# Editing a Minibinder Against a Bacterial Carrier Domain-Containing Protein

The target is a carrier domain-containing protein from Bacteria.

Target sequence: MRKLTIEHLNQIIHECMGEPNIVTEDGLDNTFPELGCDSLAILQVEARLTQDFGVPIQELMFQKMTPRLALAYVNDNAANNDYIHMGV

Starting binder design: SIMRKQIIKIIKMAIEYATKLIAGKGDAKKLYKRLIGGLKSLKELMKPQGLVDDEVSEEIKKLIEKAKKSDSNDDEVKKEMLKLLKKLLKIAQ

Predicted complex (target, then binder):
Amino acid sequence: MRKLTIEHLNQIIHECMGEPNIVTEDGLDNTFPELGCDSLAILQVEARLTQDFGVPIQELMFQKMTPRLALAYVNDNAANNDYIHMGV
Amino acid sequence: SIMRKQIIKIIKMAIEYATKLIAGKGDAKKLYKRLIGGLKSLKELMKPQGLVDDEVSEEIKKLIEKAKKSDSNDDEVKKEMLKLLKKLLKIAQ
């Protein structure tokens, strides 16, 4: 079963923003805005996660979502979804 | 659909960034980089949604490649990005 990892999340952010390694182990509890993601980046990451994992990420990412919560949310929802589209 | 609505939000915000960039407002290098990222995301998101065909998808790819070889001082590339974004907005709406 494929799961969202820190490496995968950083690749998505890198594609969206051109900035590598925004998410670090030390930053897992910082919100995406605190890590440097602006409004456009947040919309893009939400769309990519929805497309790749079949889960919606609401606008709460702007203010309250952290990488730790996003990883948990996506991976919990992925466990309940059809994983064919995620390359399992 | 939820994804189509998200795509429209992305396009509208990218248009705002392109407008700021052309008007000389904000951090030009950052806005330029973010527009390239925006076009990449739209290319990846719109085709699976059936919103763009191979021809439009190739148009996006070619502009991304052109933009990567240029910089935020290239007025023609900035105007091309805005024009393409407006075209994509019409398609998505």
């Amino acid at each position: 079963m494929r799961k969202l990892t820190i490496e995968h999340l950083n690749q998505i952010i890198h594609e969206c923003m051109g900035e590598p390694n925004i998410v670090t182990e030390d930053g897992l509890d910082n919100t995406f805005p605190e890590l440097g993601c602006d409004s456009l980046a947040i919309l893009q990451v939400e769309a990519r996660l929805t497309q790749d994992f079949g889960v919606p990420i609401q606008e709460l990412m702007f203010q309250k979502m952290t990488p730790r919560l996003a990883l948990a949310y996506v991976n919990d929802n992925a466990a309940n979804n059809d994983y064919i589209h995620m390359g399992v | 659909s939820i994804m189509r609505k998200q795509i429209i939000k992305i396009i509208k915000m990218a248009i705002e960034y392109a407008t700021k960039l052309i008007a000389g407002k904000g951090d030009a290098k950052k806005l330029y980089k973010r527009l390239i990222g925006g076009l990449k995301s739209l290319k990846e998101l719109m085709k699976p949604q059936g919103l763009v065909d191979d021809e439009v998808s190739e148009e996006i790819k070619k502009l991304i490649e052109k933009a990567k070889k240029s910089d935020s001082n290239d007025d023609e590339v900035k105007k091309e990005m805005l024009k393409l974004l407006k075209k994509l907005l019409k398609i998505a709406q």

Structures and binding effects alike are computed from models, and none has been tested by experiment.

Trial 1. Engineered into the current lead, which is still the starting design, the Q6I edit is predicted to preserve binding to the target. Position 6 lies on the binder's helix 1. There Q6 hydrogen-bonds to the backbone of target L43 and to target E46, and rests against target A47. I6 keeps only the A47 contact, while binder K9 gains one with target E59. Isoleucine cannot form side-chain hydrogen bonds, so its nonpolar contact perhaps offsets their loss. The lead is unchanged.

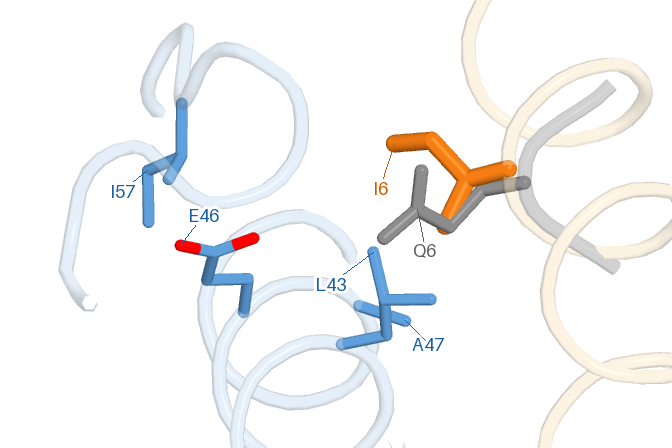
Close-up of Q6I near target residues L43, E46, A47 and I57, with the old side chain gray, the new one orange and the target blue. Here and below, any dashes link polar atoms that lie close in one sampled model; the description keeps to bonds found in a majority of the models.

Trial 2. The predicted affinity of the I10W and S41Y double variant, set against the current lead, comes out far behind. In the lead, I10 on helix 1 sits against target L43 and Q44, and S41 on helix 2 hydrogen-bonds to target Q44 and touches it. With both edits in place, the model no longer settles on a trustworthy position for either side chain. Both newcomers are much larger than the residues they replace, so crowding is a plausible cause, but the pair cannot show which edit does the harm. Neither is kept.

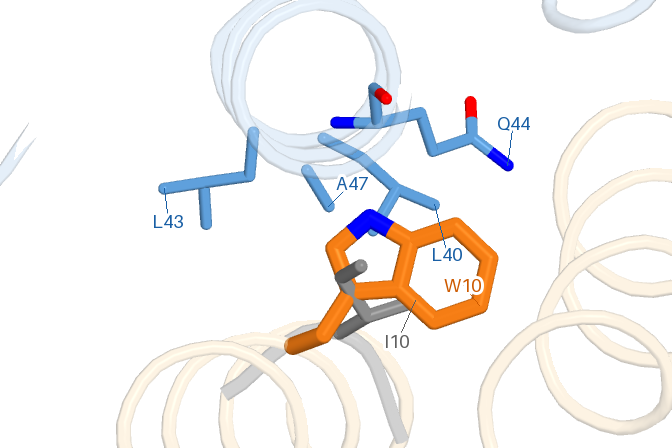
Close-up of I10W near target residues L40, L43, Q44 and A47.

Trial 3. Mutant: Y17F; predicted classification: affinity-neutral. Y17, on the binder's helix 1, hydrogen-bonds to target D38 and lies against target D38 and L40. F17 gives up the hydrogen bond and keeps both packing contacts. The two side chains differ only by a hydroxyl group, so the shared aromatic ring probably supplies most of what this position offers here. The lead keeps its tyrosine.

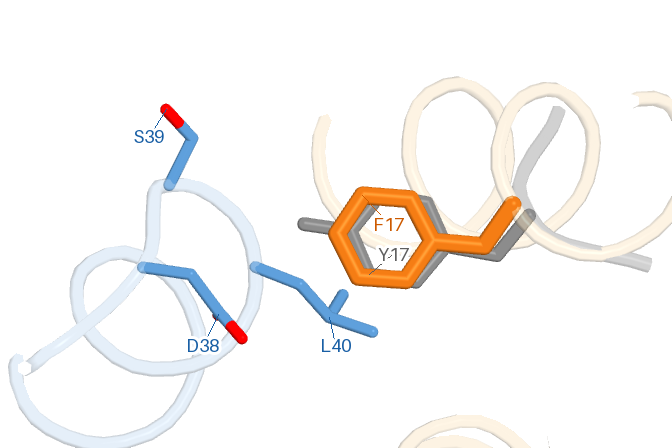
Close-up of Y17F near target residues D38, S39 and L40.

Trial 4. Engineered into the current lead, the E44L edit is predicted to tighten binding to the target. At position 44 on helix 2, the binder's backbone hydrogen-bonds to target Q51, while the side chain of E44 has no listed contact. L44 keeps that backbone bond and adds packing against target R48. A likely reason for the gain is that leucine offers a nonpolar surface to the carbon chain of the arginine. E44L is carried forward, and the design containing it becomes the current lead.

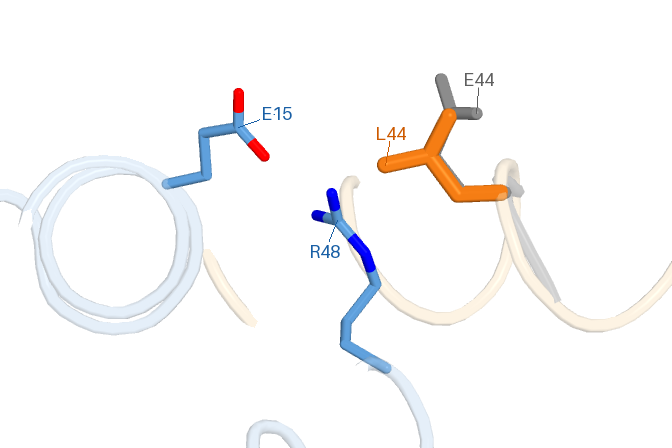
Close-up of E44L near target residues E15 and R48.

Trial 5. The predicted affinity of the M81F variant, set against the current lead, comes out behind. Position 81 is on the binder's helix 4, and neither M81 nor F81 holds a steady contact with the target. The recorded changes lie elsewhere: binder K33 loses its packing on target M17, and L44 loses its packing on target R48. The larger ring may disturb the binder from a distance, but the contacts do not show how. The edit is dropped.

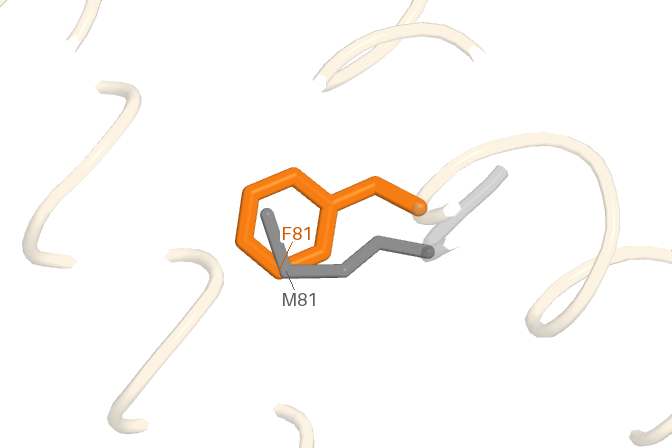
Close-up of M81F, with no target residue near enough to be drawn.

Trial 6. Mutant: K33M; predicted classification: affinity-neutral. K33, on helix 2, forms a salt bridge with target E19 and packs against target M17 and G18. Uncharged M33 cannot form the salt bridge, and it keeps only marginal contact with M17 and G18. Elsewhere, binder R34 picks up a salt bridge with E19, while the backbone of binder G37 loses its hydrogen bond to target Q44. The new charge pair at R34 may compensate for the one lost at position 33. The lead retains K33.

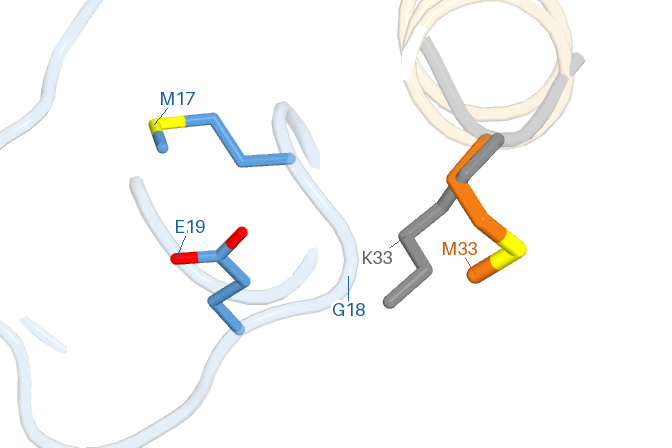
Close-up of K33M near target residues M17, G18 and E19.

Trial 7. Engineered into the current lead, the S41D edit is predicted to loosen binding to the target. S41 hydrogen-bonds to target Q44 and packs on it. D41 still packs on Q44 and gains both packing and a salt bridge with target R48, but the hydrogen bond is gone. Around it, binder K33 trades its M17 contact for a hydrogen bond to the backbone of target G18, R34 loses its hydrogen bond to the backbone of target M17, and the backbone of L44 loses its bond to target Q51. The added charge pair apparently does not repay these losses. S41 stays.

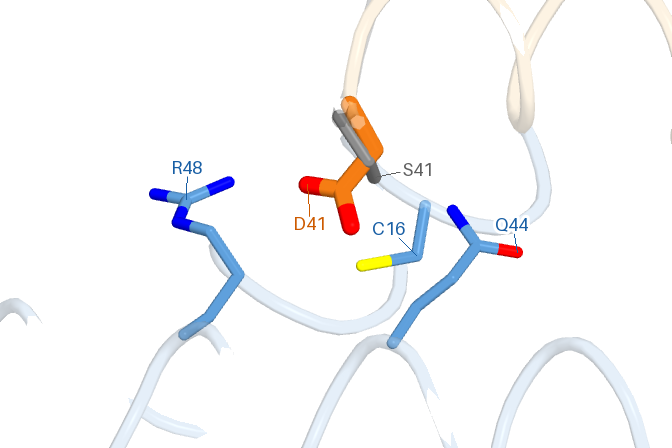
Close-up of S41D near target residues C16, Q44 and R48.

Trial 8. The predicted affinity of the K86E variant, set against the current lead, comes out about even. This edit reverses a charge on helix 4, where neither K86 nor E86 has a steady target contact. No other contact changes are listed, which fits a position that matters little to the interface. The lead stands as before.

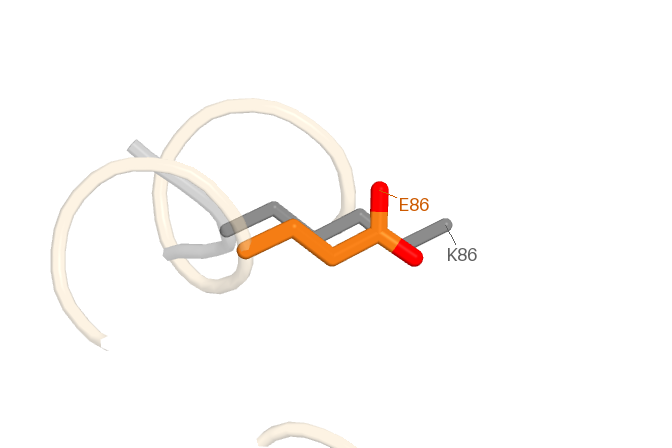
Close-up of K86E, with no target residue near enough to be drawn.

Trial 9. Mutant: Q6I and L45Y; predicted classification: strongly affinity-reducing. I6 loses the hydrogen bonds of Q6 to target L43 and E46 but packs on target E46, A47 and T50. On helix 2, L45 packs on target A47, R48 and Q51, and Y45 loses R48 from that set. Binder I2 gains target P56, while I10 loses its contact with Q44, K33 its contact with M17, and R34 its bond to the M17 backbone. Because Q6I alone was roughly neutral in the starting design, suspicion falls on the bulkier, more polar tyrosine, though the pair leaves this unproven. Both edits are set aside.

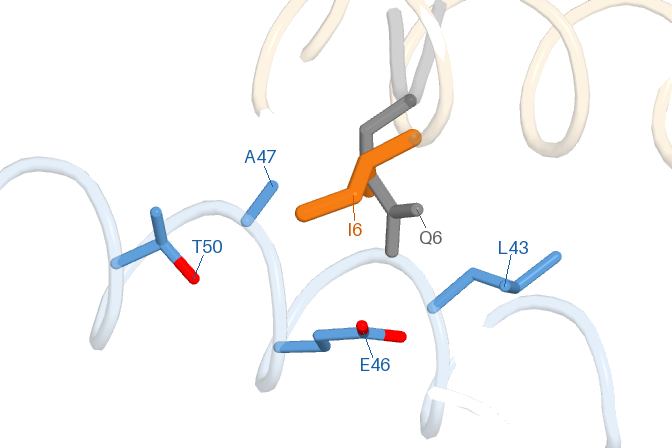
Close-up of Q6I near target residues L43, E46, A47 and T50.

Trial 10. Engineered into the current lead, the Q6N edit is predicted to loosen binding to the target. N6 holds no steady contact, so the hydrogen bonds of Q6 to the L43 backbone and to E46 disappear along with its packing on target A47. Binder R34 also loses its hydrogen bond to the M17 backbone. Asparagine has the same amide group as glutamine on a shorter side chain, so it probably falls short of the target. Q6 remains in the lead.

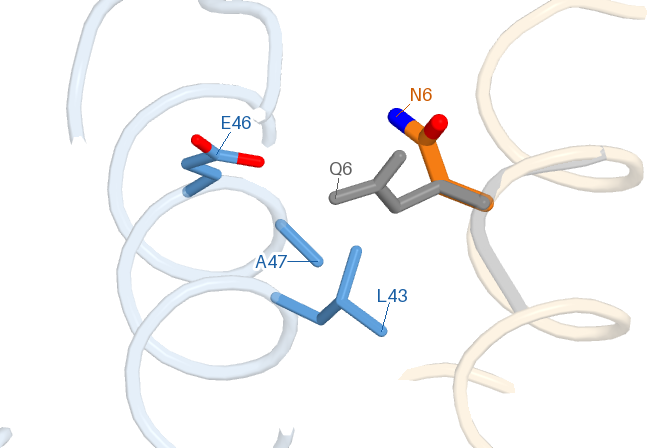
Close-up of Q6N near target residues L43, E46 and A47.

Trial 11. The predicted affinity of the I10F variant, set against the current lead, comes out far behind. I10 packs on target L43 and Q44; F10 keeps Q44 but exchanges L43 for target L40. Nearby, binder Q6 gives up its hydrogen bonds to the L43 backbone and E46 and turns to target T50, and K33 loses M17. Phenylalanine is nonpolar like isoleucine, so its larger, flat ring is the likelier problem. I10 is retained.

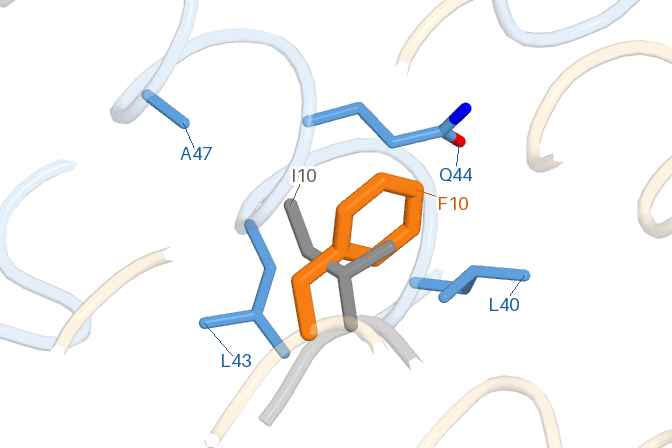
Close-up of I10F near target residues L40, L43, Q44 and A47.

Trial 12. Mutant: Y17L; predicted classification: affinity-reducing. Y17 bonds to target D38 and packs on D38 and L40, whereas L17 has only a marginal contact with L40. Other contacts fade too: binder K33 with M17, R34 with the M17 backbone, and L44 with R48. Phenylalanine, which kept the packing at this position, was roughly neutral, so losing the aromatic ring seems to cost more than losing the hydroxyl. The lead does not change.

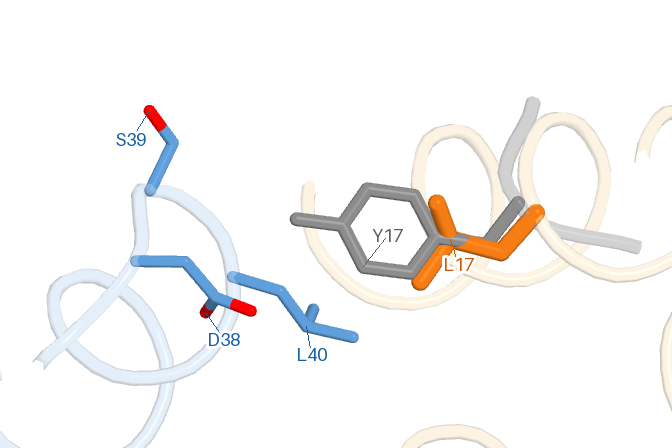
Close-up of Y17L near target residues D38, S39 and L40.

Trial 13. Engineered into the current lead, the I10N and K33H edits are together predicted to loosen binding to the target severely. N10 still packs on target L43 and Q44 and adds hydrogen bonds to the backbone of both. H33 has no steady contact, so the packing of K33 on M17 and G18 and its salt bridge with E19 are lost. Binder Q6 again shifts from L43 and E46 to T50, K9 loses L43, and the backbone of L45 gains a bond to Q51. Polar asparagine may suit the side chain of L43 poorly, though the pair does not isolate its effect. Neither edit is carried forward.

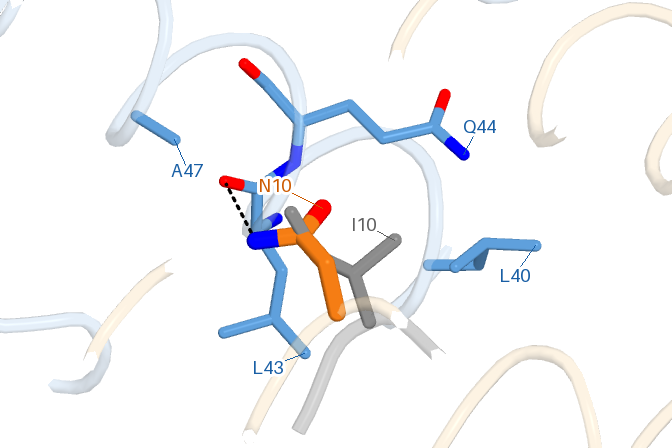
Close-up of I10N near target residues L40, L43, Q44 and A47.

Trial 14. The predicted affinity of the K33L and K40R double variant, set against the current lead, comes out about even. L33 loses the salt bridge with target E19 and keeps only a faint contact with M17. On the same helix, K40 barely reaches target E15, while R40 packs on it and hydrogen-bonds to its backbone. Binder R34 gains a salt bridge with E19, and the G37 backbone loses its bond to Q44. Gains and losses may cancel, but the two edits cannot be scored separately. The lead keeps both lysines.

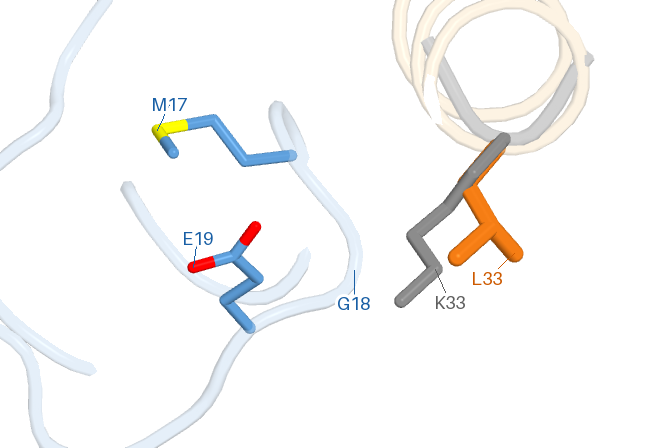
Close-up of K33L near target residues M17, G18 and E19.

Trial 15. Mutant: M13R and G37Y; predicted classification: affinity-enhancing. On helix 1, M13 packs on target S39, L40 and L43. R13 still packs on L40 and L43, and adds a hydrogen bond to S39 and a salt bridge with target E59. On helix 2, Y37 keeps the backbone bond of G37 to Q44 and adds packing on target C16, M17 and G18. Binder I2 gains P56, Y17 gains a bond to the L40 backbone, and Q6 now bonds to T50 instead of L43 and E46; M3 loses A47. The opposite charges of R13 and E59 and the new surface of Y37 may both help, but their shares are unknown. Both edits are carried forward with E44L, making a new lead.

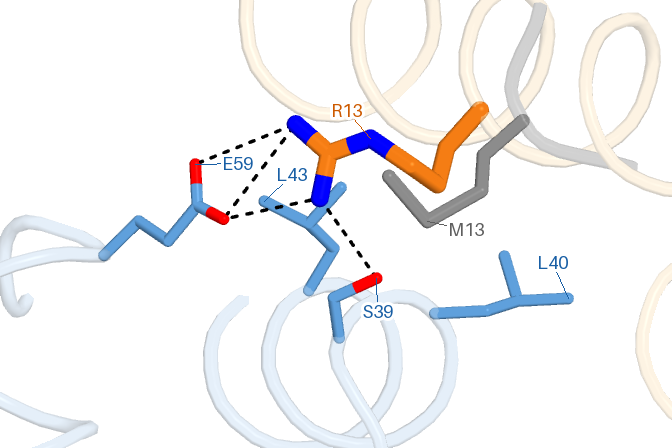
Close-up of M13R near target residues S39, L40, L43 and E59.

Trial 16. Engineered into the current lead, the S41N and L45F edits are together predicted to loosen binding to the target. N41 keeps the contacts of S41 with Q44 and adds a hydrogen bond to the E15 backbone. F45 keeps A47 and Q51 and adds Q44 and R48. Elsewhere, M3 regains A47 and Q6 returns to L43 and E46, but I2 loses P56, Q6 loses T50, and R13 loses its salt bridge with E59. Local contacts increase, so they do not explain the result; the lost charge pair is one possible factor. The lead holds.

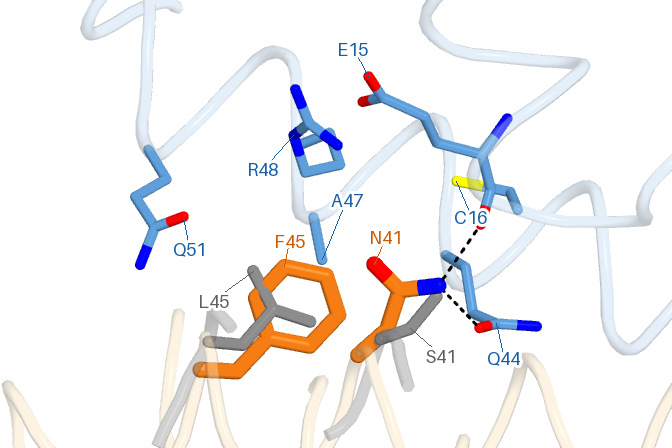
Close-up of L45F and S41N near target residues E15, C16, Q44, A47, R48 and Q51.

Trial 17. The predicted affinity of the I10R and K33E double variant, set against the current lead, comes out far behind. I10 packs on target L43 and Q44, and K33 packs on G18 and pairs with E19. For R10 and E33, the model gives no reliable placement. E33 would bring a negative charge toward negative E19, and R10 would put a charge where a nonpolar residue sat, so either could contribute. Both edits are discarded.

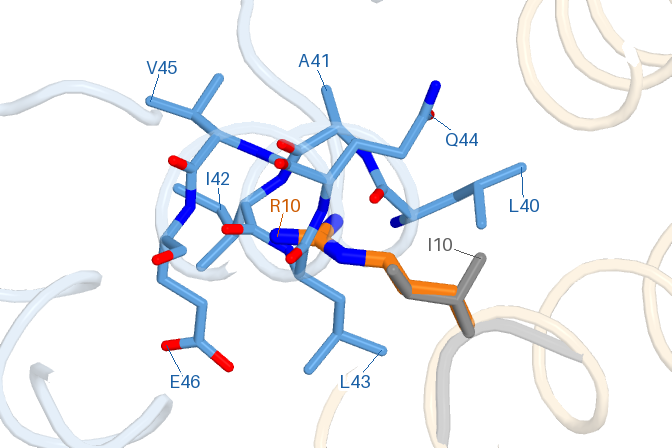
Close-up of I10R, laid onto the earlier design's pose, near target residues L40, A41, I42, L43, Q44, V45 and E46.

Trial 18. Mutant: R13K and Y17F; predicted classification: affinity-reducing. K13 packs on target S39, L40 and L43 but loses the hydrogen bond of R13 to S39 and its salt bridge with E59. F17 still packs on D38 and L40 but loses the hydrogen bonds of Y17 to D38, S39 and the L40 backbone. The Y37 backbone also loses its bond to Q44. Fewer polar contacts probably explain the drop, though the pair does not divide the blame. Y17F was roughly neutral alone, but in a design where Y17 made fewer bonds. R13 and Y17 stay.

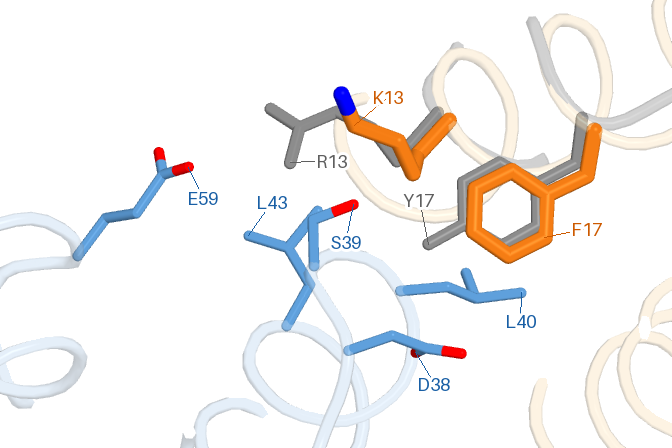
Close-up of R13K and Y17F near target residues D38, S39, L40, L43 and E59.

Trial 19. Engineered into the current lead, the K33Y and L45E edits are together predicted to loosen binding to the target severely. Y33 replaces the contacts of K33 with G18 and E19 by a hydrogen bond to the G18 backbone. E45 loses the packing of L45 on A47 and Q51, gaining contacts with Q44 and R48 and a backbone bond to Q51. Binder M3, A14 and G38 gain contacts with A47, L40 and Q44, while I2 loses P56, K9 loses L43 and R13 loses E59. Replacing nonpolar leucine with a charged residue beside A47 may be costly, but K33Y could share the effect. Neither edit is adopted.

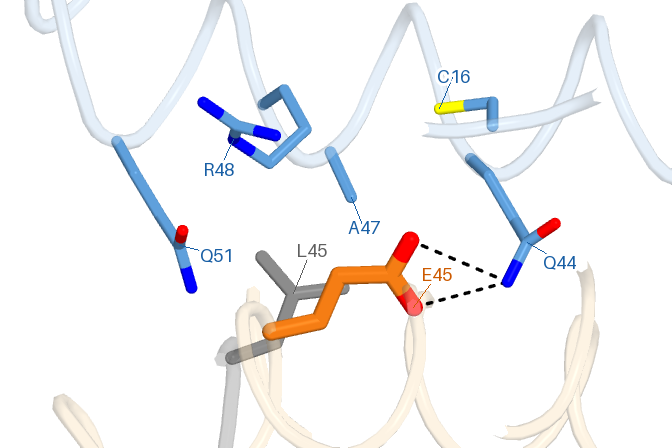
Close-up of L45E near target residues C16, Q44, A47, R48 and Q51.

The best design overall is therefore the lead set in trial 15, which carries E44L, M13R and G37Y. Its predicted binding is far stronger than that of the starting design.

Final binder design: SIMRKQIIKIIKRAIEYATKLIAGKGDAKKLYKRLIYGLKSLKLLMKPQGLVDDEVSEEIKKLIEKAKKSDSNDDEVKKEMLKLLKKLLKIAQ

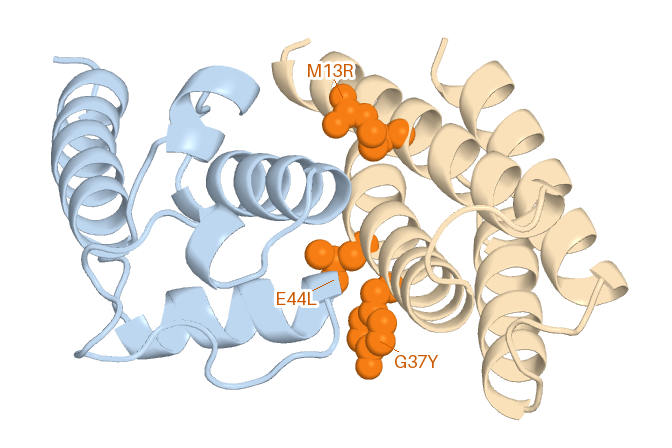
The whole final complex, with the target pale blue, the binder pale orange and the side chains that differ from the start shown as orange spheres.

What this target wants from a binder, as far as the predictions go, is two helices with distinct duties. On helix 1, position 10 faces target L43 and Q44 and favors isoleucine: phenylalanine alone fares far worse, and tryptophan, asparagine and arginine appear only in pairs that do equally badly. Position 17 favors an aromatic residue against D38 and L40, with tyrosine the safer choice. Position 6 tolerates glutamine or, in the starting design, isoleucine, but not the shorter asparagine. At position 13, arginine can reach both S39 and E59, although its benefit was seen only together with Y37.

On helix 2, leucine at position 44 is the clearest single gain, resting against R48. Position 45 is best left as leucine near A47 and Q51, since tyrosine, phenylalanine and glutamate all appear in losing pairs, though never alone. Position 41 favors small, uncharged serine beside Q44; aspartate is worse by itself. Lysine at position 33 can pair with E19, yet methionine does about as well, so that contact seems helpful rather than essential. Tyrosine at position 37 covers C16, M17 and G18, with its credit shared with R13.

The predictions therefore advise against bulk or polarity at position 10, against losing the ring at position 17, and against assuming that more contacts mean tighter binding. They also advise care away from the interface: on helix 4, K86E changes little, but M81F weakens the predicted binding without touching the target.